The target was a catechol 2,3-dioxygenase-like lactoylglutathione lyase family enzyme from Actinomycetota.

Target sequence: MQISNVLAGVAVSDLPRARRWYESLFGRGVDAEPMAGLVEWHTPGGVVQLVSDPERAGGSLVTLQVPDARQALTELAERDGPTVDLDDTTSDKVLFARVTDPDGNAITVVQVREGVRLSP

Starting nanobody, numbered sequentially along the chain: EVQLVESGGGLVQTGDSLRLSCAASGSTSGINNMAWFRQAPGKQRELVARVVTGYDPYYADFAKVRFTISRDTAKQTVYLQMSSLRPEDTAVYYCAVVLSGTFYWGQGTQVTVSS

This is the structural model for those sequences.
């Protein structure tokens, strides 16, 4: 199997409400709408998809690696998104915060600490 | 492990009200997403309503006016109050919860609405 990309799907119950929440999370509008019921943000590391799938909503787990987690969370709060605590004590390898979306999906924002290489 | 016990289904007439209950038991710590689905004969299962900790409830369009989802977190119980029932509401109603990304489903309770 030759894989050219990886796309992360997040199942949601109400696409308009979820879209607004994720626009706040990413700080920008969607990059694509390939078909009805599916929108995307395109990042250098991959694609995040919102998929209208009420039966699976709430069961998605996505980790977003960012260069500066504290700044990302501060900007999220400034855009009237959720205020969440950054965990900077549990791991000597990462800083992280868990954000819950309107369907209960778990979105983790993570920063790899400077000078750290994550092992497989 | 989570077990779901649904109750409150039955045979009713058009215009009646009915209250469904679903109690979650077992390892229930961390449940933040409770929902009602329904499946009518010959149709795919569809979401009726969902409640998530920290957010307003979501309702499917057919449910917005006539149904109310509520939650008793102390009892880990979710309710569906159904009003102005119609024959098209006839279905098996399922309770669902999500814990650590895993869906748990009840066995369903039958609601039958006669003319």

Every structure and change in binding described here was computed, not measured.

## Step 1: Positions 32 and 103

Substituting asparagine 32 to glutamine in CDR1 and phenylalanine 103 to histidine in CDR3 was predicted to favor binding. The starting nanobody had no reliable placement on the target, but this variant did. His103 lay against target Arg56 and hydrogen-bonded to the backbone of Glu55, Arg56 and Ala57, which a phenylalanine ring cannot do. Gln32 only grazed target Thr100. Histidine looked the likelier contributor, though neither substitution was tested alone. The variant became the current lead.

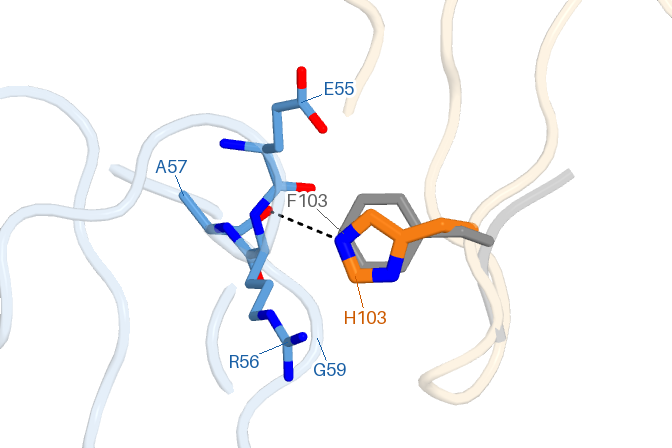
Phenylalanine 103 to histidine beside target Glu55, Arg56 and Ala57, with the old side chain gray, the new one orange and target residues blue. Only one of the repeated predictions is pictured each time, with dashes for its possible hydrogen bonds; the text follows the consensus of the predictions, so the two can differ.

## Step 2: Position 50

Once arginine 50 was changed to tyrosine in CDR2, the nanobody became a far weaker predicted binder. Arg50 had formed a salt bridge with target Asp103 and hydrogen bonds to Ser13 and the Pro54 backbone. Uncharged tyrosine cannot pair with the aspartate in that way, which probably explains why no dependable pose remained.

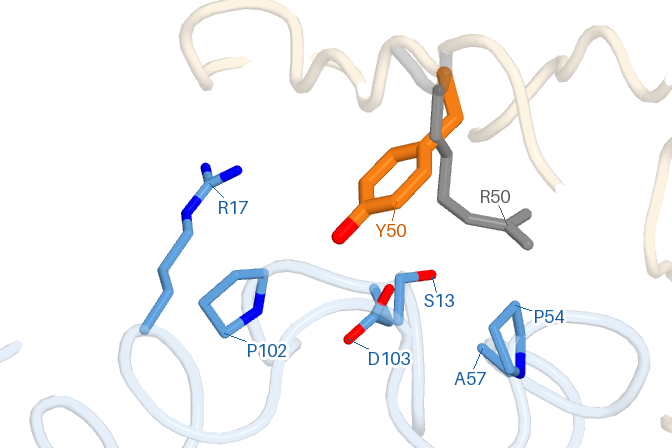
Arginine 50 to tyrosine, overlaid on the earlier pose, near target Ser13, Pro54 and Asp103.

## Step 3: Positions 33 and 103

Next came asparagine 33 to glycine in CDR1, with histidine 103 to aspartate. The predicted outcome was a large loss of affinity, with no settled pose. Asn33 had hydrogen-bonded to the backbone of target Asp103, and glycine has no side chain to do so. Aspartate removed the binder's ring from target Arg56 and may have suited the nearby backbone carbonyls poorly. Either could have been responsible.

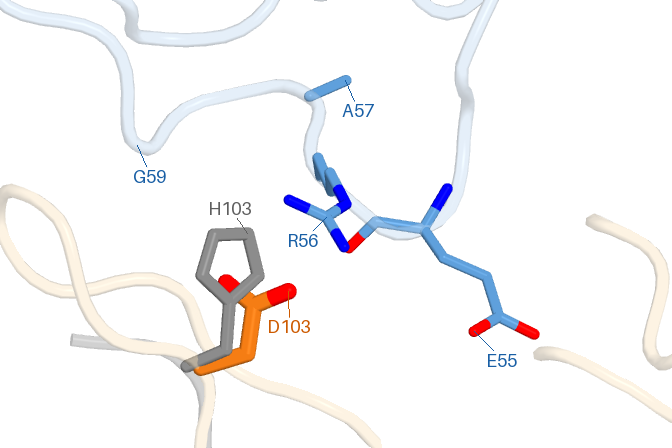
Histidine 103 to aspartate, overlaid on the earlier pose, near target Glu55, Arg56 and Ala57.

## Step 4: Positions 33 and 58

Asparagine 33 to phenylalanine, with tyrosine 58 to serine in CDR2, strongly disfavored predicted binding and left the placement uncertain. Phenylalanine put nonpolar bulk where an amide had bonded to the target backbone. Serine was probably too small to cover target Ser13 and Asp14 as Tyr58 had.

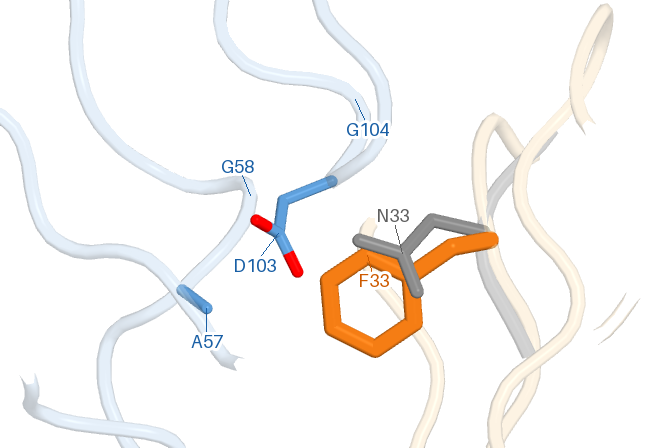
Asparagine 33 to phenylalanine, overlaid on the earlier pose, near target Gly58, Asp103 and Gly104.

## Step 5: Position 98

With valine 98 to tyrosine in CDR3, the nanobody was expected to bind much more weakly, and it could no longer be placed reliably. Val98 had rested against target Gly58, so close to the backbone that a large ring may have had no room.

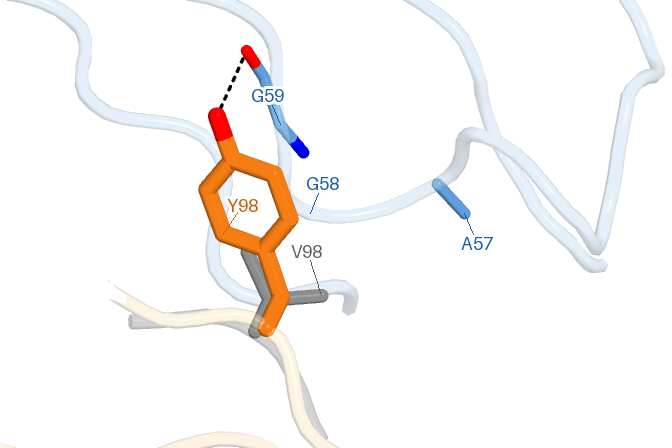
Valine 98 to tyrosine near target Ala57, Gly58 and Gly59.

## Step 6: Positions 33 and 58

For asparagine 33 to serine with tyrosine 58 to methionine, the prediction was essentially no change in affinity. Ser33 lost the hydrogen bond and only brushed target Asp103, so that bond was apparently dispensable here. The long, flexible Met58 still covered target Ser13 and Asp14 and also reached Arg17. A gain may have offset a loss, but the current lead stayed.

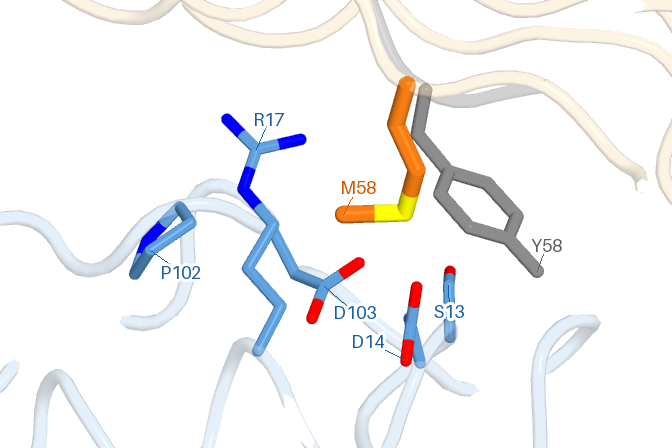
Tyrosine 58 to methionine near target Ser13, Asp14 and Arg17.

## Step 7: Positions 33 and 55

Asparagine 33 to valine, with tyrosine 55 to serine in CDR2, weighed heavily against binding in the model, which found no convincing pose. Tyr55 had lain across target Thr100, Asp101 and Pro102 while hydrogen-bonding to Trp21 and the Thr100 backbone. Serine keeps a hydroxyl but lacks the ring's reach and surface. Valine also took away the polar group at binder position 33, so the cause was not isolated.

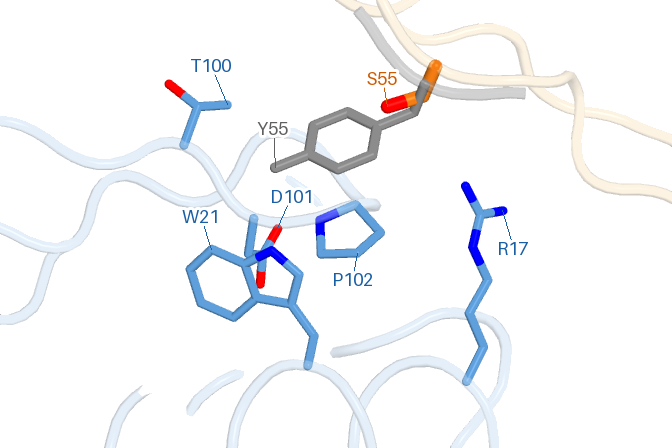
Tyrosine 55 to serine, overlaid on the earlier pose, near target Trp21, Thr100 and Pro102.

## Step 8: Positions 34 and 100

Once methionine 34 to glutamine in CDR1 and serine 100 to glycine in CDR3 were introduced, the nanobody became a tighter predicted binder. Neither position touched the target consistently before or after, so the contacts did not explain the gain. An effect on loop shape was possible. Both substitutions were carried into the current lead.

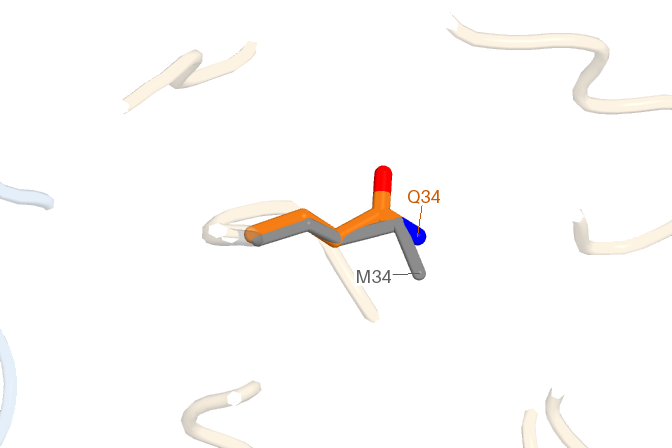
Methionine 34 to glutamine, with no target residue near enough to draw.

## Step 9: Positions 55 and 58

Tyrosine 55 to methionine was paired with tyrosine 58 to lysine. The computed result was a steep drop in affinity and an unresolved pose. Methionine could not reproduce the hydrogen bonds of Tyr55 to target Trp21 and Thr100. Lysine might have paired with target Asp14, but it also brought positive charge near Arg17 and removed the ring covering Ser13.

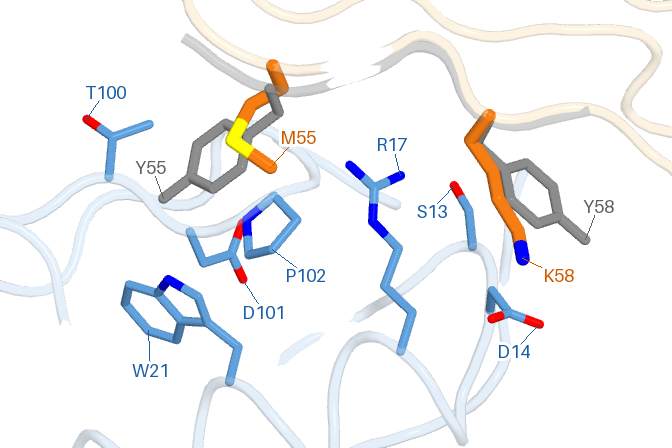
Tyrosine 55 to methionine and tyrosine 58 to lysine, overlaid on the earlier pose, near target Ser13, Asp14, Arg17, Trp21 and Pro102.

## Step 10: Positions 55 and 101

Tyrosine 55 to methionine, with glycine 101 to tyrosine in CDR3, disfavored predicted binding. Met55 kept contact with target Pro102 but lost Trp21, Thr100 and Asp101, and the binder's Val52 came away from Pro102. Gly101 had skimmed target Gly59, whereas Tyr101 leaned on Leu61. That new contact seemingly could not repay the losses around CDR2.

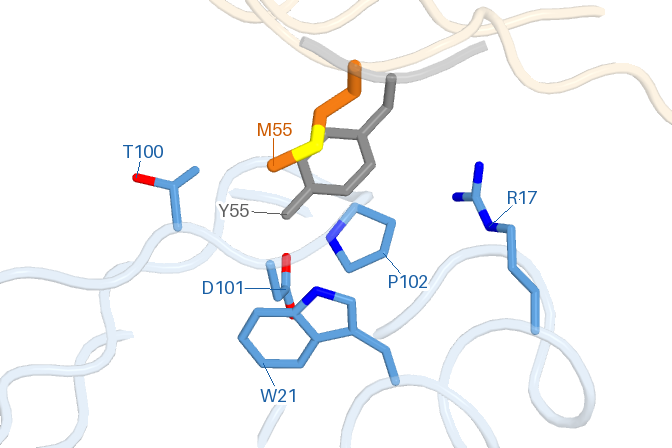
Tyrosine 55 to methionine near target Trp21, Thr100, Asp101 and Pro102.

## Step 11: Position 58

After tyrosine 58 to threonine, the nanobody was modelled as a weaker binder. Thr58 gained a hydrogen bond to target Arg17 but gave up the packing against Ser13 and Asp14. Since the longer methionine had kept that packing, covering this loop appeared to matter more than the new bond.

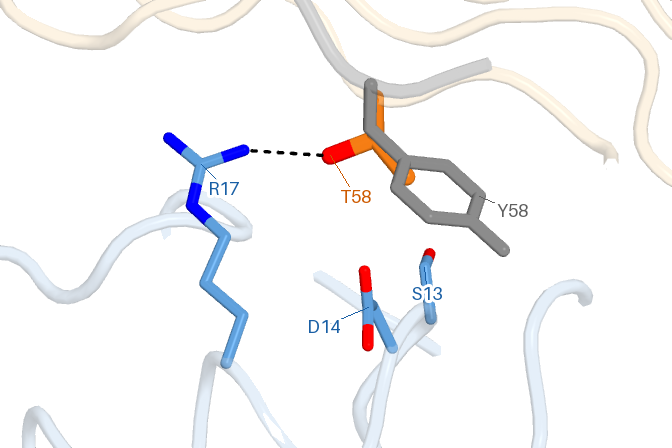
Tyrosine 58 to threonine near target Ser13, Asp14 and Arg17.

## Step 12: Positions 50 and 56

Arginine 50 to tyrosine came with aspartate 56 to asparagine in CDR2. The prediction was a large loss of affinity, without a trustworthy pose. Asp56 had bonded to target Arg17 through its own backbone, which asparagine could in principle preserve. Losing the Arg50 salt bridge to target Asp103 was the likelier cause, given step 2.

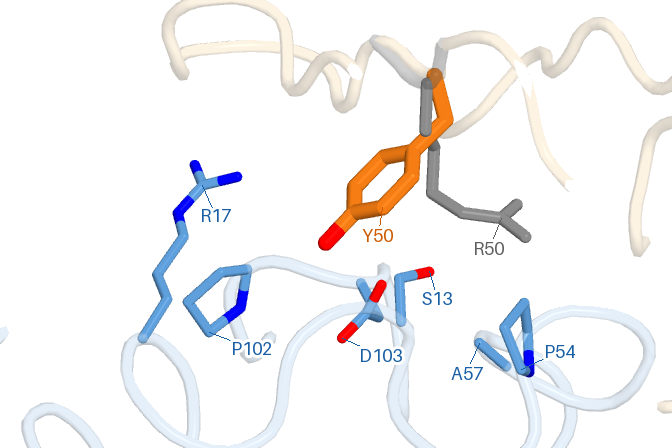
Arginine 50 to tyrosine, overlaid on the earlier pose, near target Ser13, Arg17, Pro54 and Asp103.

## Step 13: Position 55

Tyrosine 55 to phenylalanine strongly disfavored binding in the prediction. The ring still sat on target Thr100, Asp101 and Pro102, but the hydrogen bonds to Trp21 and the Thr100 backbone vanished, along with the packing on Trp21. Elsewhere, the binder's Trp105 lost contact with target Glu55. Because only a hydroxyl had been removed, the result suggested that this group helped seat the whole nanobody.

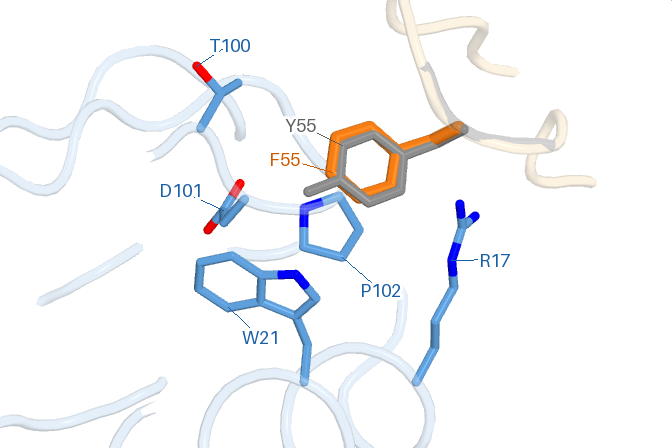
Tyrosine 55 to phenylalanine near target Trp21, Thr100, Asp101 and Pro102.

## Step 14: Position 98

With valine 98 to proline, the nanobody was predicted to bind neither more tightly nor more weakly. Val98 in this lead only lightly touched target Ala57, Gly58 and Gly59, while Pro98 settled against Gly58. A compact side chain seemed to fit where tyrosine had not, but valine was retained.

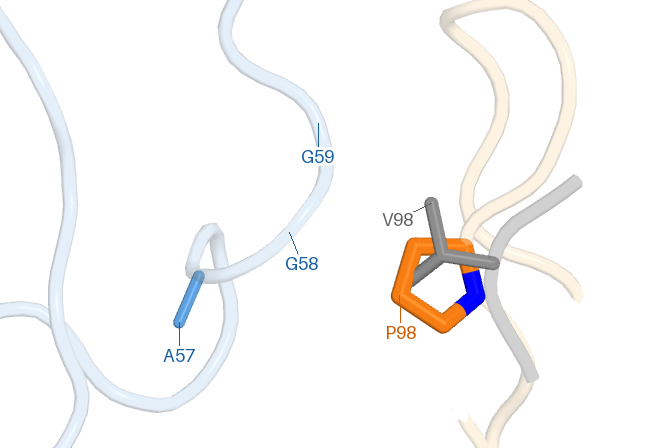
Valine 98 to proline near target Ala57, Gly58 and Gly59.

## Step 15: Position 50

Arginine 50 to tyrosine was tried alone on the current lead. The expected outcome was a severe loss of affinity, again with no reliable placement. The substitutions from step 8 had evidently not eased the dependence on the links from Arg50 to target Ser13, Pro54 and Asp103.

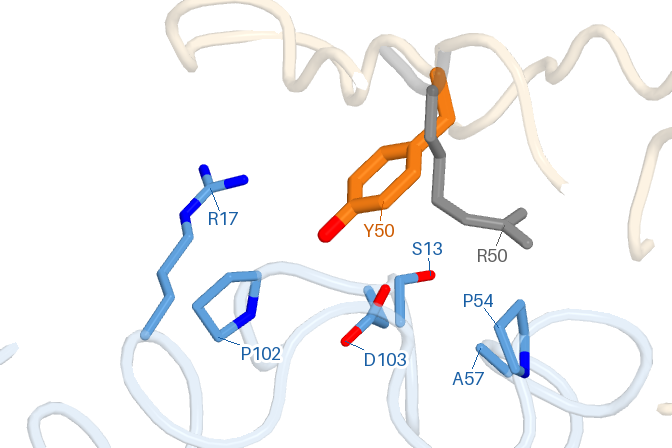
Arginine 50 to tyrosine, overlaid on the earlier pose, near target Ser13, Pro54 and Asp103.

## Step 16: Positions 33 and 103

Asparagine 33 to phenylalanine, with histidine 103 to serine, sharply disfavored modelled binding and left no clear pose. Phenylalanine could not hydrogen-bond to the backbone of target Asp103. Serine was probably too short to replace the binder's histidine against target Glu55 and Arg56. Their separate costs remained unknown.

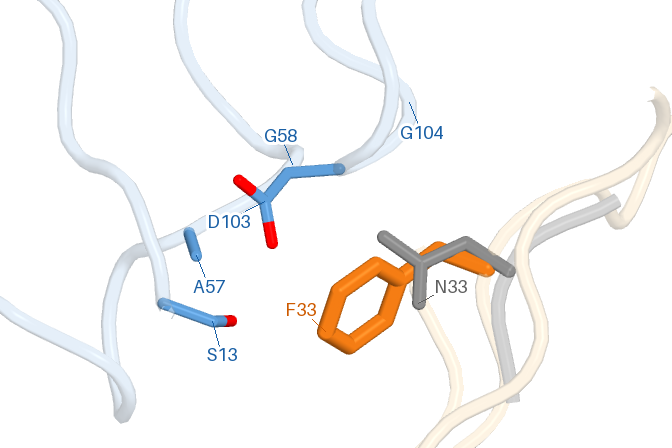
Asparagine 33 to phenylalanine, overlaid on the earlier pose, near target Gly58, Asp103 and Gly104.

## Step 17: Position 56

Once aspartate 56 was changed to proline, the nanobody became a tighter predicted binder. The backbone hydrogen bond to target Arg17 gave way to a glancing contact, but the binder's Tyr58 gained a hydrogen bond to target Asp14. Proline restricts backbone motion and may have held CDR2 in a favorable shape between Tyr55 and Tyr58. This variant became the current lead.

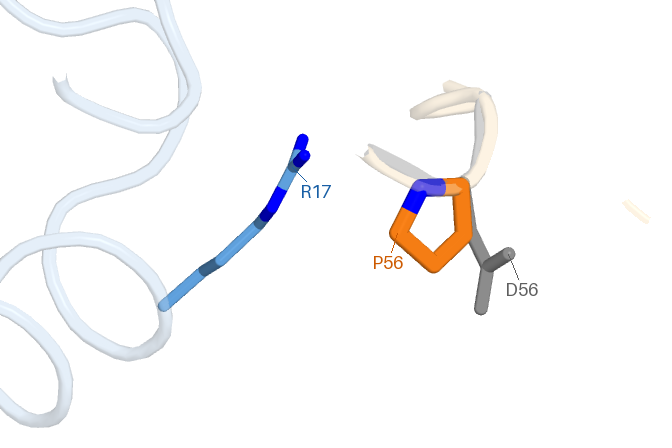
Aspartate 56 to proline near target Arg17.

## Step 18: Positions 33 and 55

For asparagine 33 to leucine with tyrosine 55 to lysine, the computed outcome was a major loss of affinity and an uncertain pose. Leucine offered no polar group to the backbone of target Asp103. Lysine, despite the nearby target Asp101, lacked the flat ring and hydroxyl that had spanned Pro102, Thr100 and Trp21. Both may have contributed.

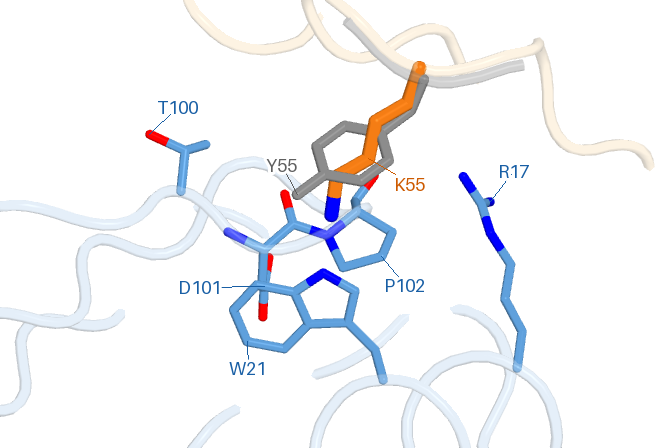
Tyrosine 55 to lysine, overlaid on the earlier pose, near target Trp21, Thr100, Asp101 and Pro102.

## Step 19: Position 55

Tyrosine 55 to aspartate was predicted to disfavor binding heavily, and no credible pose survived. Aspartate was probably too short to reach target Trp21 or cover Pro102, and it placed negative charge near Asp101.

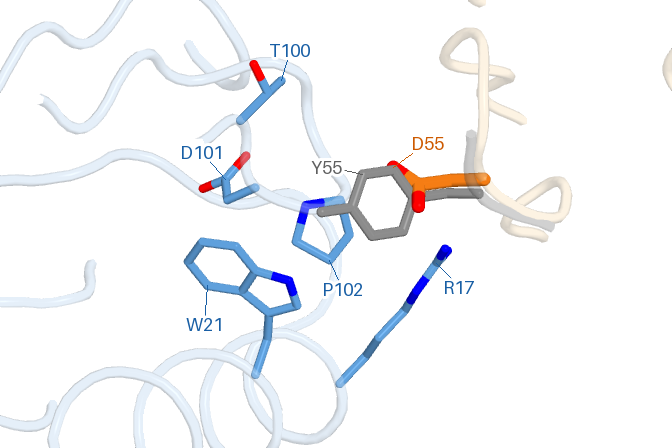
Tyrosine 55 to aspartate, overlaid on the earlier pose, near target Trp21, Thr100, Asp101 and Pro102.

## What the predictions favored

The best design was the lead from step 17, carrying Gln32, Gln34, Pro56, Gly100 and His103. It was predicted to bind far better than the starting nanobody, with moderate confidence in its interface.

Final sequence: EVQLVESGGGLVQTGDSLRLSCAASGSTSGIQNQAWFRQAPGKQRELVARVVTGYPPYYADFAKVRFTISRDTAKQTVYLQMSSLRPEDTAVYYCAVVLGGTHYWGQGTQVTVSS

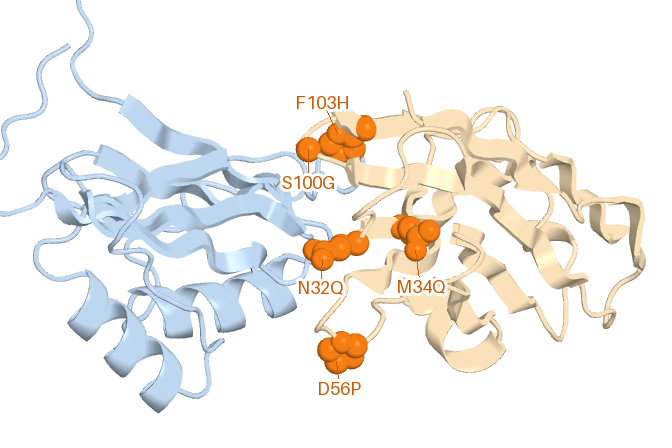
The final complex, with the target pale blue, the binder pale orange and the side chains that differ from the start as orange spheres.

The predictions favored a binder anchored through CDR2. Position 50 called for arginine to pair with target Asp103 and bond to Ser13 and Pro54. Position 55 called for tyrosine, with its ring over target Thr100 to Pro102 and its hydroxyl available to Trp21 and the Thr100 backbone. Proline suited binder position 56, and position 58 preferred a side chain large enough to cover target Ser13 and Asp14. The binder's Val52 added packing against target Pro102 to Gly104.

The target's loop from Pro54 to Gly59 suited a polar ring at binder position 103 and a compact residue at 98. It also met the binder's framework residues Phe37, Leu47, Trp105 and Arg45, the last forming a salt bridge with target Glu55, though none was varied. Binder position 33 appeared to suit asparagine or serine, but was only ever changed alongside another residue.

The predictions argued against giving up the binder's Arg50 or Tyr55, even for phenylalanine at 55, and against shrinking position 58 or putting a bulky ring at 98. Less conclusively, they also argued against glycine or hydrophobic residues at binder position 33 and short side chains at 103.